Engineer: The target is a response regulator receiver domain-containing protein from Algoriphagus.

Target sequence: MNFKEKIILHVDDDPDDRDLLREVMQKVAPNVKLTFAINGLQALETLNLAKETQSLPCLIVLDLNMPYLNGAQTFERIKADTSLSKIPIVVLSSGENPSDKSMFSQAGVDYFAKPIEFSALKAIGSHLANLCC

Starting nanobody, numbered sequentially along the chain: QVQLVESGGGLVQAGGSLRLSCAASGSISSDYTMGWYRQAPGKQRELVATIIFDGVIFYADSVKGRFTISRDNAKNTVYLQMNSLKPEDTAVYYCRHVNFYEYTMEEYWGQGTQVTVSS

In silico complex, binder last:
């Protein structure tokens, strides 16, 4: 009996970063499906459709640096919706802002800087797979 | 502006099949979502099936295994193949199209097509 298809929603406006995470997840957790959104608007559309069909992702990977409805605004919108607020969120950002890191840490949200090395991204990918389990 | 042309509705006996189509024309974004919602008399409009911009498909539980959504990107057209129809599938079916741009999204709805399933 299948319990549930495991889906991670990756919200990131950089297609290279999206492709890289997909590659990593195929290696470390090939049973996990990725879907993507390029900004907060696409992310909320996907989440609302998933809510209506009882197929919510098991995890959201969120980039903070997006040009419109940025990551912090997207996070707030997700947390304000009681149907979505229980989905785990991991922040994967292109830089470390100490204020953001402190804020997300206090909210119990994992915050990672996007690594340079592929091996470091694989370690993050394994962590993501464990959260989705 | 996007114009939506729906077709394929009608009257059918329970157990039968219908195929709906919805063609979008006008200013279509490279990333778009298209799908079908339905509204039965006295009920709220509900999702039936949608294909989002990256090709992921969502189905309402009530139609899984019986309905199939597909998309022809060259024609900006979405189809809904409805098999094993039941009287409870009777509703007005509305096409929904959503354009996505860098800073905004635009939602469009068709005029609706009636599907009536007789017992």
């Amino acid at each position: 009996m299948n319990f549930k298809e495991k889906i991670i929603l990756h919200v990131d406006d950089d297609p290279d970063d999206r492709d890289l995470l997909r590659e990593v997840m195929q290696k470390v957790a090939p049973n996990v499906k990725l879907t993507f959104a390029i900004n907060g608007l696409q992310a909320l559309e996907t989440l609302n459709l998933a809510k209506e069909t009882q197929s919510l992702p098991c995890l959201i990977v969120l980039d903070l640096n997006m040009p419109y409805l940025n990551g912090a605004q997207t996070f707030e919108r997700i947390k304000a919706d009681t149907s979505l607020s229980k989905i785990p969120i991991v922040v994967l950002s292109s830089g470390e802002n100490p204020s953001d890191k402190s804020m997300f840490s206090q909210a119990g949200v994992d915050y990672f800087a996007k690594p340079i090395e592929f091996s470091a991204l694989k370690a993050i990918g394994s962590h993501l797979a464990n959260l989705c389990c | 502006q996007v114009q939506l042309v729906e077709s394929g509705g009608g009257l059918v006996q329970a157990g039968g099949s219908l195929r709906l189509s919805c063609a979008a024309s006008g200013s279509i974004s490279s990333d778009y979502t298209m799908g079908w919602y339905r509204q039965a008399p006295g009920k709220q409009r509900e999702l039936v099936a949608t294909i989002i911009f990256d090709g992921v498909i969502f189905y309402a539980d009530s139609v899984k295994g019986r309905f199939t959504i597909s998309r022809d990107n060259a024609k900006n057209t979405v189809y809904l193949q409805m098999n094993s129809l039941k009287p409870e599938d009777t509703a007005v079916y509305y096409c929904r199209h959503v354009n996505f741009y860098e800073y905004t999204m635009e939602e469009y709805w068709g005029q609706g097509t009636q599907v009536t399933v007789s017992s």

Analyst: All structures and binding effects here are computed predictions, not experimental findings.

Engineer: Val98, in the binder's CDR3 loop, only grazes the target's Glu45. Is binding preserved in the Val98→Ser variant?

Analyst: No, predicted binding is greatly reduced, and the starting sequence remains the working design. The variant has no reliable placement on the target, so its contacts can't be read. Valine's nonpolar bulk may support the loop in a way that small, polar serine cannot.

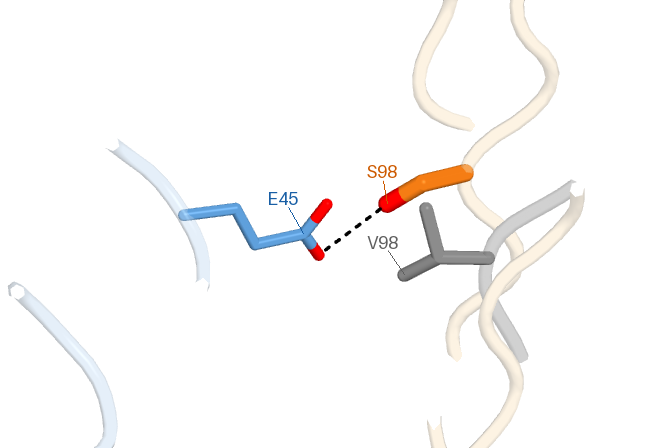
Val98→Ser beside target Glu45, with the old side chain in gray, the new one in orange and the target in blue. Dashes in these pictures mark polar contacts in a single prediction; some don't hold up in repeat predictions, and the text doesn't count them.

Engineer: Phe58 in CDR2 rests against Leu49, Ala50 and Thr53 of a target helix. How does Phe58→Tyr alter the interaction?

Analyst: The modelled interaction is diminished, so phenylalanine stays. Tyrosine touches the same residues, and the contacts don't explain the loss. Its hydroxyl may be costly to bury against this largely nonpolar patch.

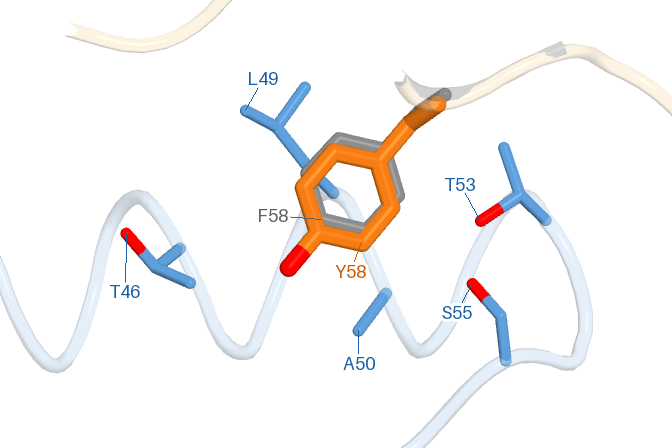
Phe58→Tyr with target Leu49, Ala50 and Thr53.

Engineer: Asp54 in CDR2 hydrogen-bonds to Thr35 and the Phe36 backbone on a target strand, and also leans on Phe36. Does Asp54→Leu favour or disfavour binding?

Analyst: It strongly disfavours predicted binding and is dropped. Leucine still touches Phe36, but the hydrogen bonds vanish. Binder Phe53 picks up target Ile38, while binder Phe58 trades target Thr53 for Thr46. That packing apparently cannot replace a polar attachment to the strand.

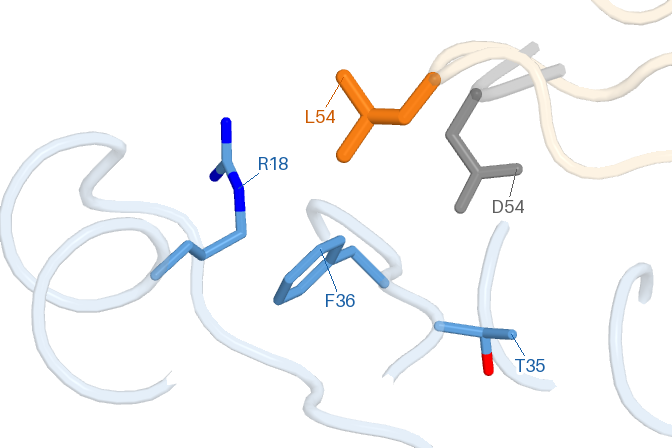
Asp54→Leu with target Arg18, Thr35 and Phe36.

Engineer: Asp31 in CDR1 makes only glancing contact with target Ile38 and Gln42. Does Asp31→Ser leave binding unchanged?

Analyst: Yes, predicted binding is about the same, and the working design keeps aspartate. Serine forms a hydrogen bond to Gln42, but it may simply replace a bond to water, for little net gain.

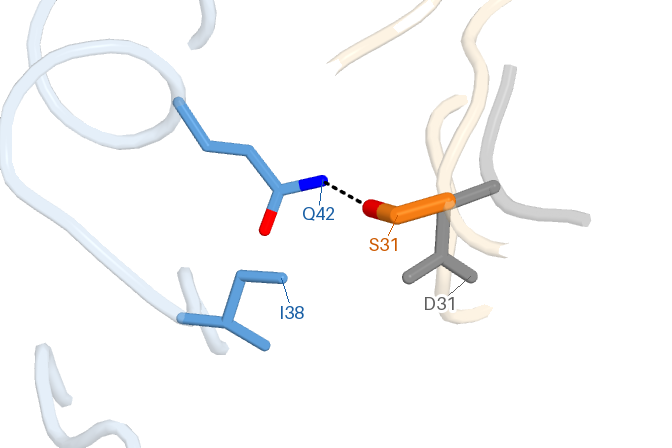
Asp31→Ser with target Ile38 and Gln42.

Engineer: Back to binder Phe58, lying on target Leu49, Ala50 and Thr53. What verdict would you give Phe58→Leu?

Analyst: Unfavourable; computed binding goes down, and the mutation is discarded. Leucine reaches Leu49 and Thr53 but loses Ala50. Being hydrophobic seems insufficient here, as the broad ring probably covers the helix better than a shorter, branched side chain.

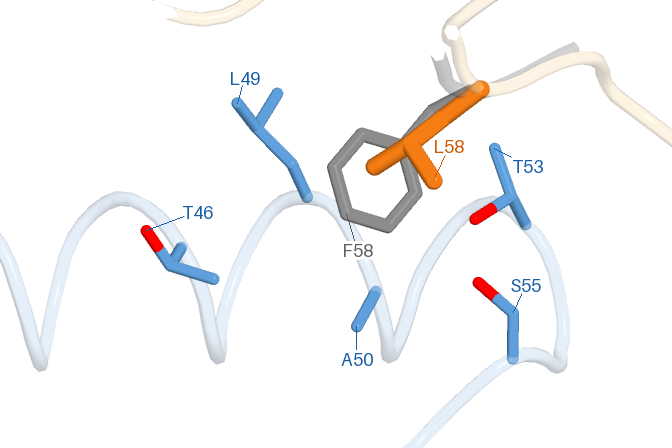
Phe58→Leu with target Leu49, Ala50 and Thr53.

Engineer: Tyr103 in CDR3 sits against Pro67 and Tyr68 in a target loop. Is binding preserved with Tyr103→Arg?

Analyst: Yes, it is essentially preserved in the prediction, though the change isn't adopted. Arginine keeps the Tyr68 contact and gives up Pro67. Its long chain and flat, charged tip can lie against an aromatic ring, which may let it stand in for tyrosine.

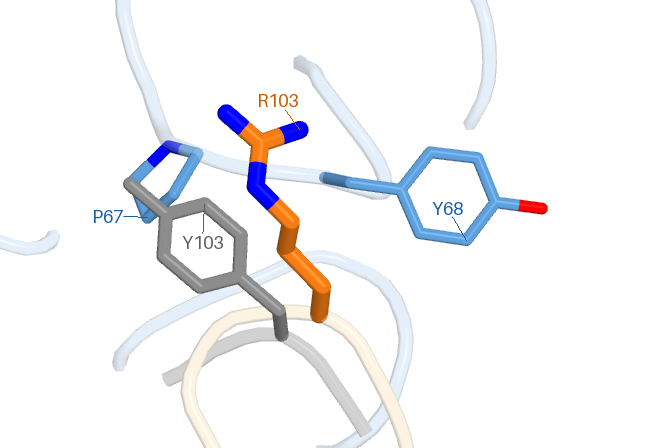
Tyr103→Arg with target Pro67 and Tyr68.

Engineer: Val56 in CDR2 touches Thr35 on the target strand. What does Val56→Leu do to the interaction?

Analyst: The predicted interaction is enhanced, and Leu56 enters the working design. Its partner is still Thr35, so no new contact accounts for the gain. Leucine's extra reach may allow a snugger fit against the threonine.

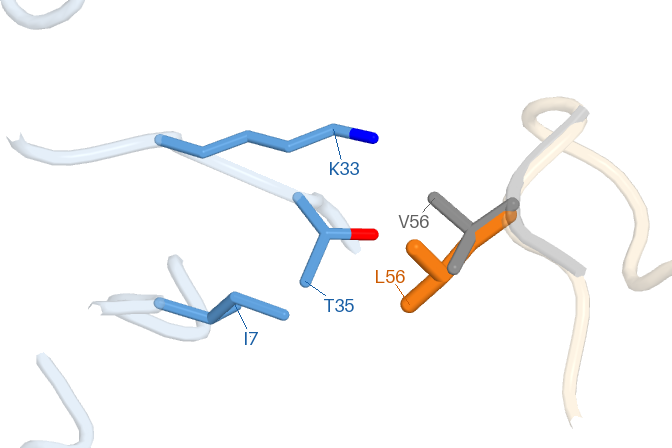
Val56→Leu with target Ile7, Lys33 and Thr35.

Engineer: Phe53 in CDR2 lies against Gln42 on the target helix. Does Phe53→Trp favour or disfavour binding?

Analyst: It favours modelled binding, so Trp53 is carried forward with Leu56. Tryptophan contacts target Phe36, Ala37, Gln42 and Glu45, and hydrogen-bonds to the Phe36 backbone. Its larger ring system spans strand and helix and has an NH donor that phenylalanine lacks. Those gains probably outweigh the lost contact between binder Ile52 and target Thr46.

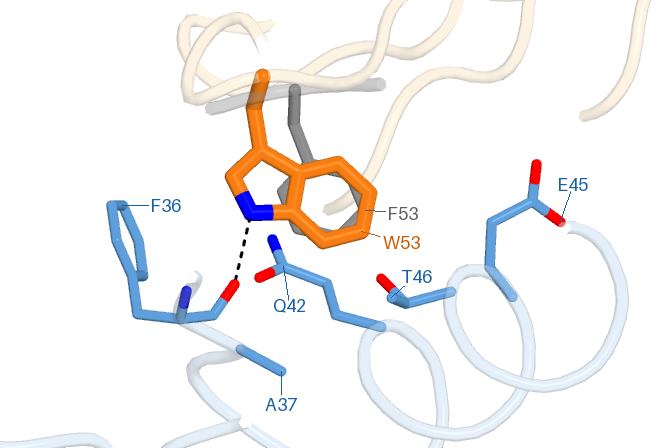
Phe53→Trp with target Phe36, Ala37, Gln42 and Glu45.

Engineer: Binder Val98 still just brushes target Glu45. Does Val98→Arg leave binding unchanged?

Analyst: No, predicted binding goes up, and Arg98 joins the working design. It forms a salt bridge with Glu45, and the backbone of binder Tyr101 gains a hydrogen bond to target Asn39. Arginine likely has the length and charge to engage this acidic residue, while its hydrocarbon stem may supply the support valine gave.

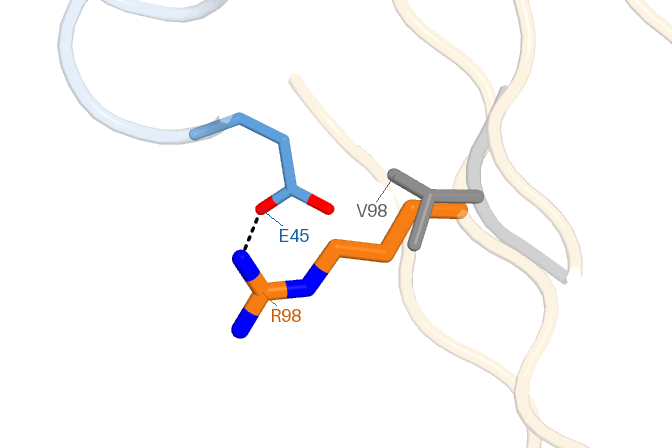
Val98→Arg with target Glu45.

Engineer: In the working design, binder Asp31 now touches target Gln42 and hydrogen-bonds to it. What is your verdict on Asp31→Leu?

Analyst: Unfavourable; binding is expected to fall, so aspartate stays. Leucine leaves Gln42 for target Phe36 and Ile38, and Leu47 in the binder's framework loses target Thr53. The new nonpolar contacts seem a poor exchange for the polar link to Gln42.

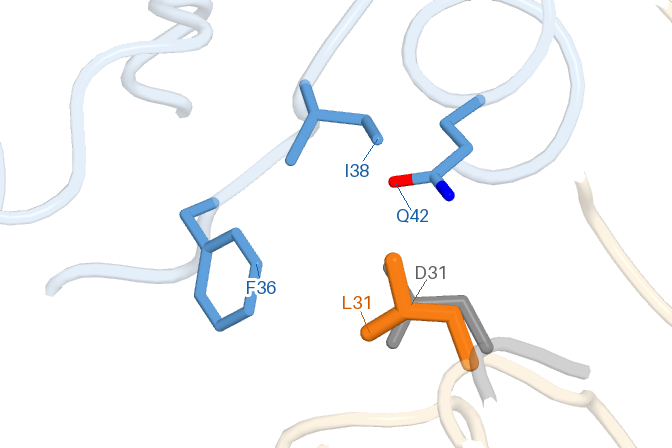
Asp31→Leu with target Phe36, Ile38 and Gln42.

Engineer: Binder Arg98 has its salt bridge to target Glu45. Is binding preserved in the Arg98→Tyr variant?

Analyst: No, it's sharply reduced in the prediction, and arginine is retained. Tyrosine rests on Glu45 but cannot pair with its charge. Binder Thr33 also stops packing against Glu45, and binder Tyr101 loses its backbone bond to target Asn39. New contacts from binder Leu47 to target Glu52 and binder Met105 to target Leu41 don't compensate, suggesting that bulk is no substitute for the salt bridge and the contacts around it.

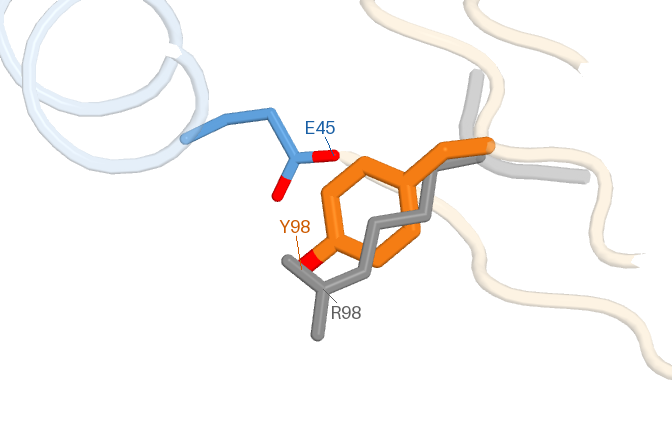
Arg98→Tyr with target Glu45.

Engineer: Binder Phe58 still covers target Leu49, Ala50 and Thr53. With Trp53, Leu56 and Arg98 now in the binder, how does Phe58→Leu alter the interaction?

Analyst: The computed interaction is greatly diminished, so Phe58 remains. This time leucine finds no stable contact, and the binder shifts on the target. Binder Trp53 loses target Ala37, binder Asp54 no longer presses against target Thr35, and binder Tyr101 loses its bond to target Asn39. The ring may help set the orientation of the whole binder, a role the added mutations apparently don't take over.

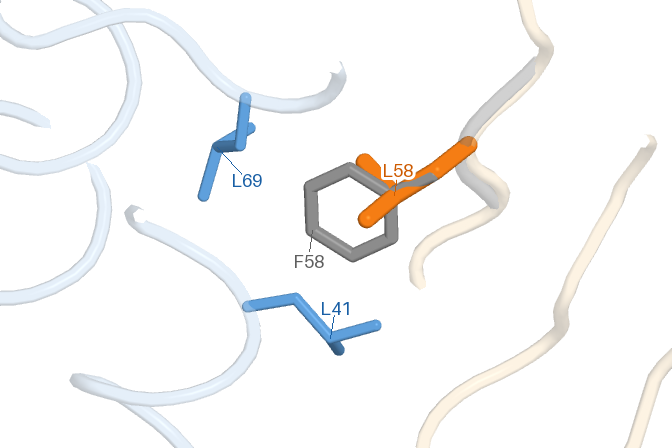
Phe58→Leu with target Leu41 and Leu69, the old binder superimposed on the new pose.

Engineer: Phe100 in CDR3 lies over Leu41, Gln42 and Glu45 of the target helix. Does Phe100→Tyr favour or disfavour binding?

Analyst: It disfavours predicted binding and isn't kept. Tyrosine holds those contacts and adds a hydrogen bond to Glu45, against which binder Arg98 now also packs. However, binder Thr33 loses its own hydrogen bond to Glu45, and binder Leu47 loses target Thr53. The hydroxyl may be displacing an existing partner from a glutamate that is already well served.

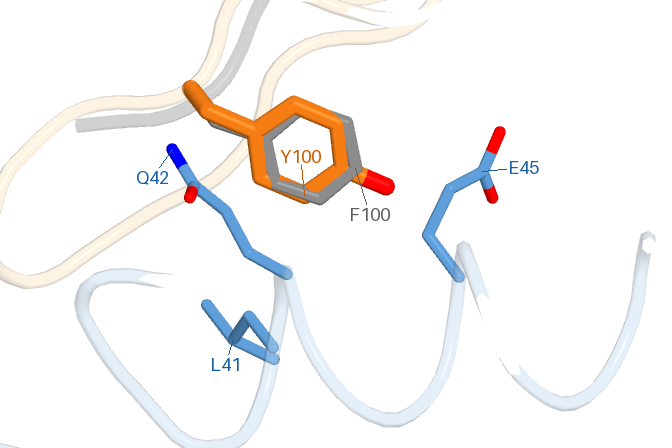
Phe100→Tyr with target Leu41, Gln42 and Glu45.

Engineer: Binder Asp54 sits against target Thr35 and Phe36, hydrogen-bonding to the former and to the latter's backbone. Does Asp54→Asn leave binding unchanged?

Analyst: No, modelled binding goes down, and aspartate stays. Asparagine preserves the hydrogen bonds and the Phe36 contact but loses the close packing with Thr35, while binder Leu47 gains target Glu52. The neutral amide may fit less closely, or form weaker bonds than the charged carboxylate.

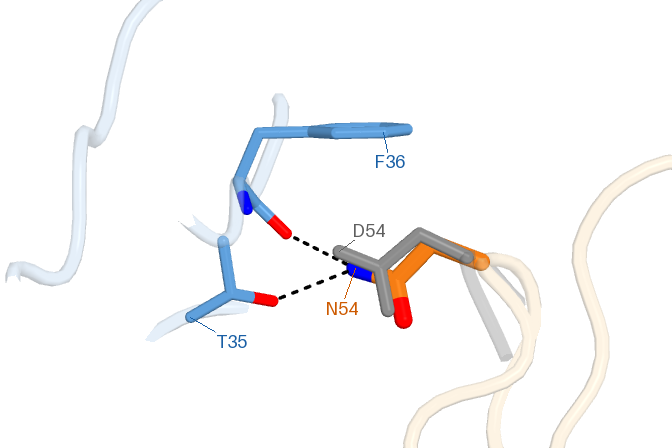
Asp54→Asn with target Thr35 and Phe36.

Engineer: Binder Asp31 has its contact and hydrogen bond with target Gln42. What verdict does Asp31→Asn get?

Analyst: Unfavourable; predicted binding drops, and the working design is unchanged. Asparagine engages Gln42 in the same way, so the local contacts offer no explanation, although binder Leu47 loses target Thr53. Charge alone is a doubtful cause, since neutral serine is tolerated here in the starting design.

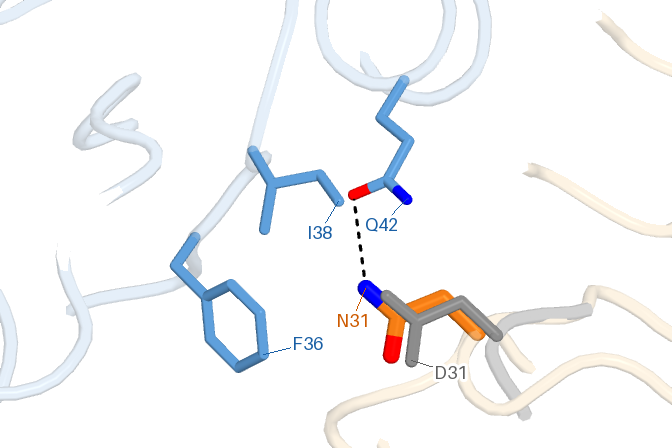
Asp31→Asn with target Phe36, Ile38 and Gln42.

Engineer: Take binder Asp54 again, bonded to target Thr35 and the Phe36 backbone. Is binding preserved with Asp54→Tyr?

Analyst: No, expected binding is much reduced, and the variant is set aside. Tyrosine keeps the Phe36 contact and backbone bond but loses Thr35. Next door, binder Trp53 loses its own packing and hydrogen bond with Phe36, perhaps crowded out by the new ring. Leucine at this position also forfeits the Thr35 bond at a large predicted cost, which suggests that bond matters.

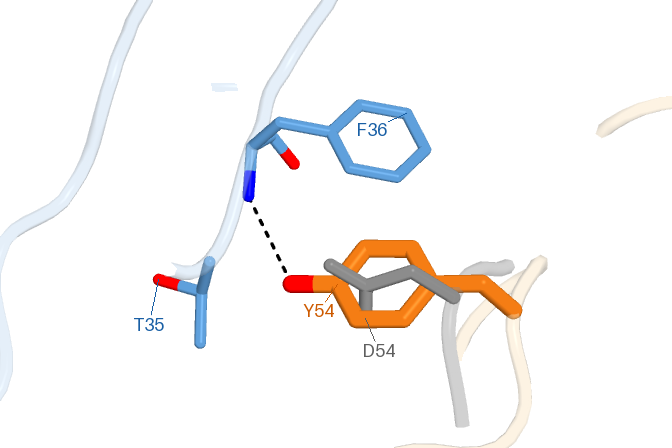
Asp54→Tyr with target Thr35 and Phe36.

Engineer: Which design comes out best overall?

Analyst: The one combining Phe53→Trp, Val56→Leu and Val98→Arg. It is predicted to bind far better than the start, and its interface is modelled with confidence.

Final sequence: QVQLVESGGGLVQAGGSLRLSCAASGSISSDYTMGWYRQAPGKQRELVATIIWDGLIFYADSVKGRFTISRDNAKNTVYLQMNSLKPEDTAVYYCRHRNFYEYTMEEYWGQGTQVTVSS

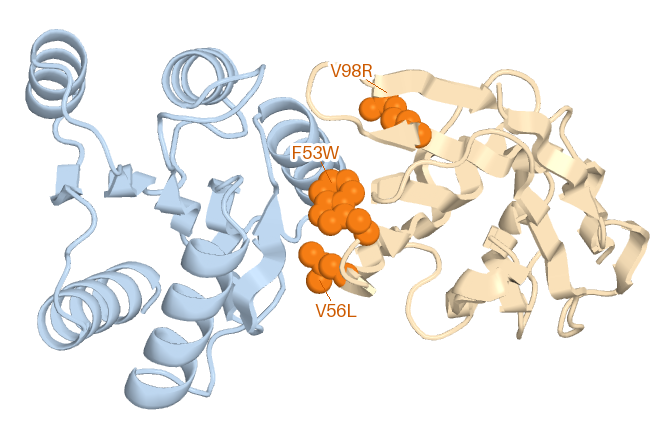
The whole final complex, with the target in pale blue, the binder in pale orange and the side chains that differ from the start as orange spheres.

Engineer: What does this target want from a binder?

Analyst: Along the target strand, the predictions favour a compact, charged hydrogen-bond acceptor, binder Asp54, facing target Thr35 and Phe36. They prefer leucine to valine at binder position 56, and tryptophan at 53 to bridge strand and helix.

Around target Glu45, they favour long, positive side chains, binder Arg96 and Arg98, accompanied by Thr33's hydrogen bond and Phe100's plain ring. Further along the helix, target Leu49, Ala50 and Thr53 suit binder Phe58, with Leu47 and Thr50 alongside. The roles of binder Thr33, Leu47, Thr50 and Arg96 are inferred from contacts alone.

The predictions argue against adding a hydroxyl at binder position 58 or 100, shrinking 58 to leucine, putting serine or tyrosine at 98, or replacing Asp54, even with asparagine. Position 103 tolerates arginine and position 31 serine in the starting design, whereas leucine and asparagine at 31 weaken the final design's predicted binding. Overall, they favour extending a side chain's reach while keeping the existing hydrogen bonds and salt bridges intact.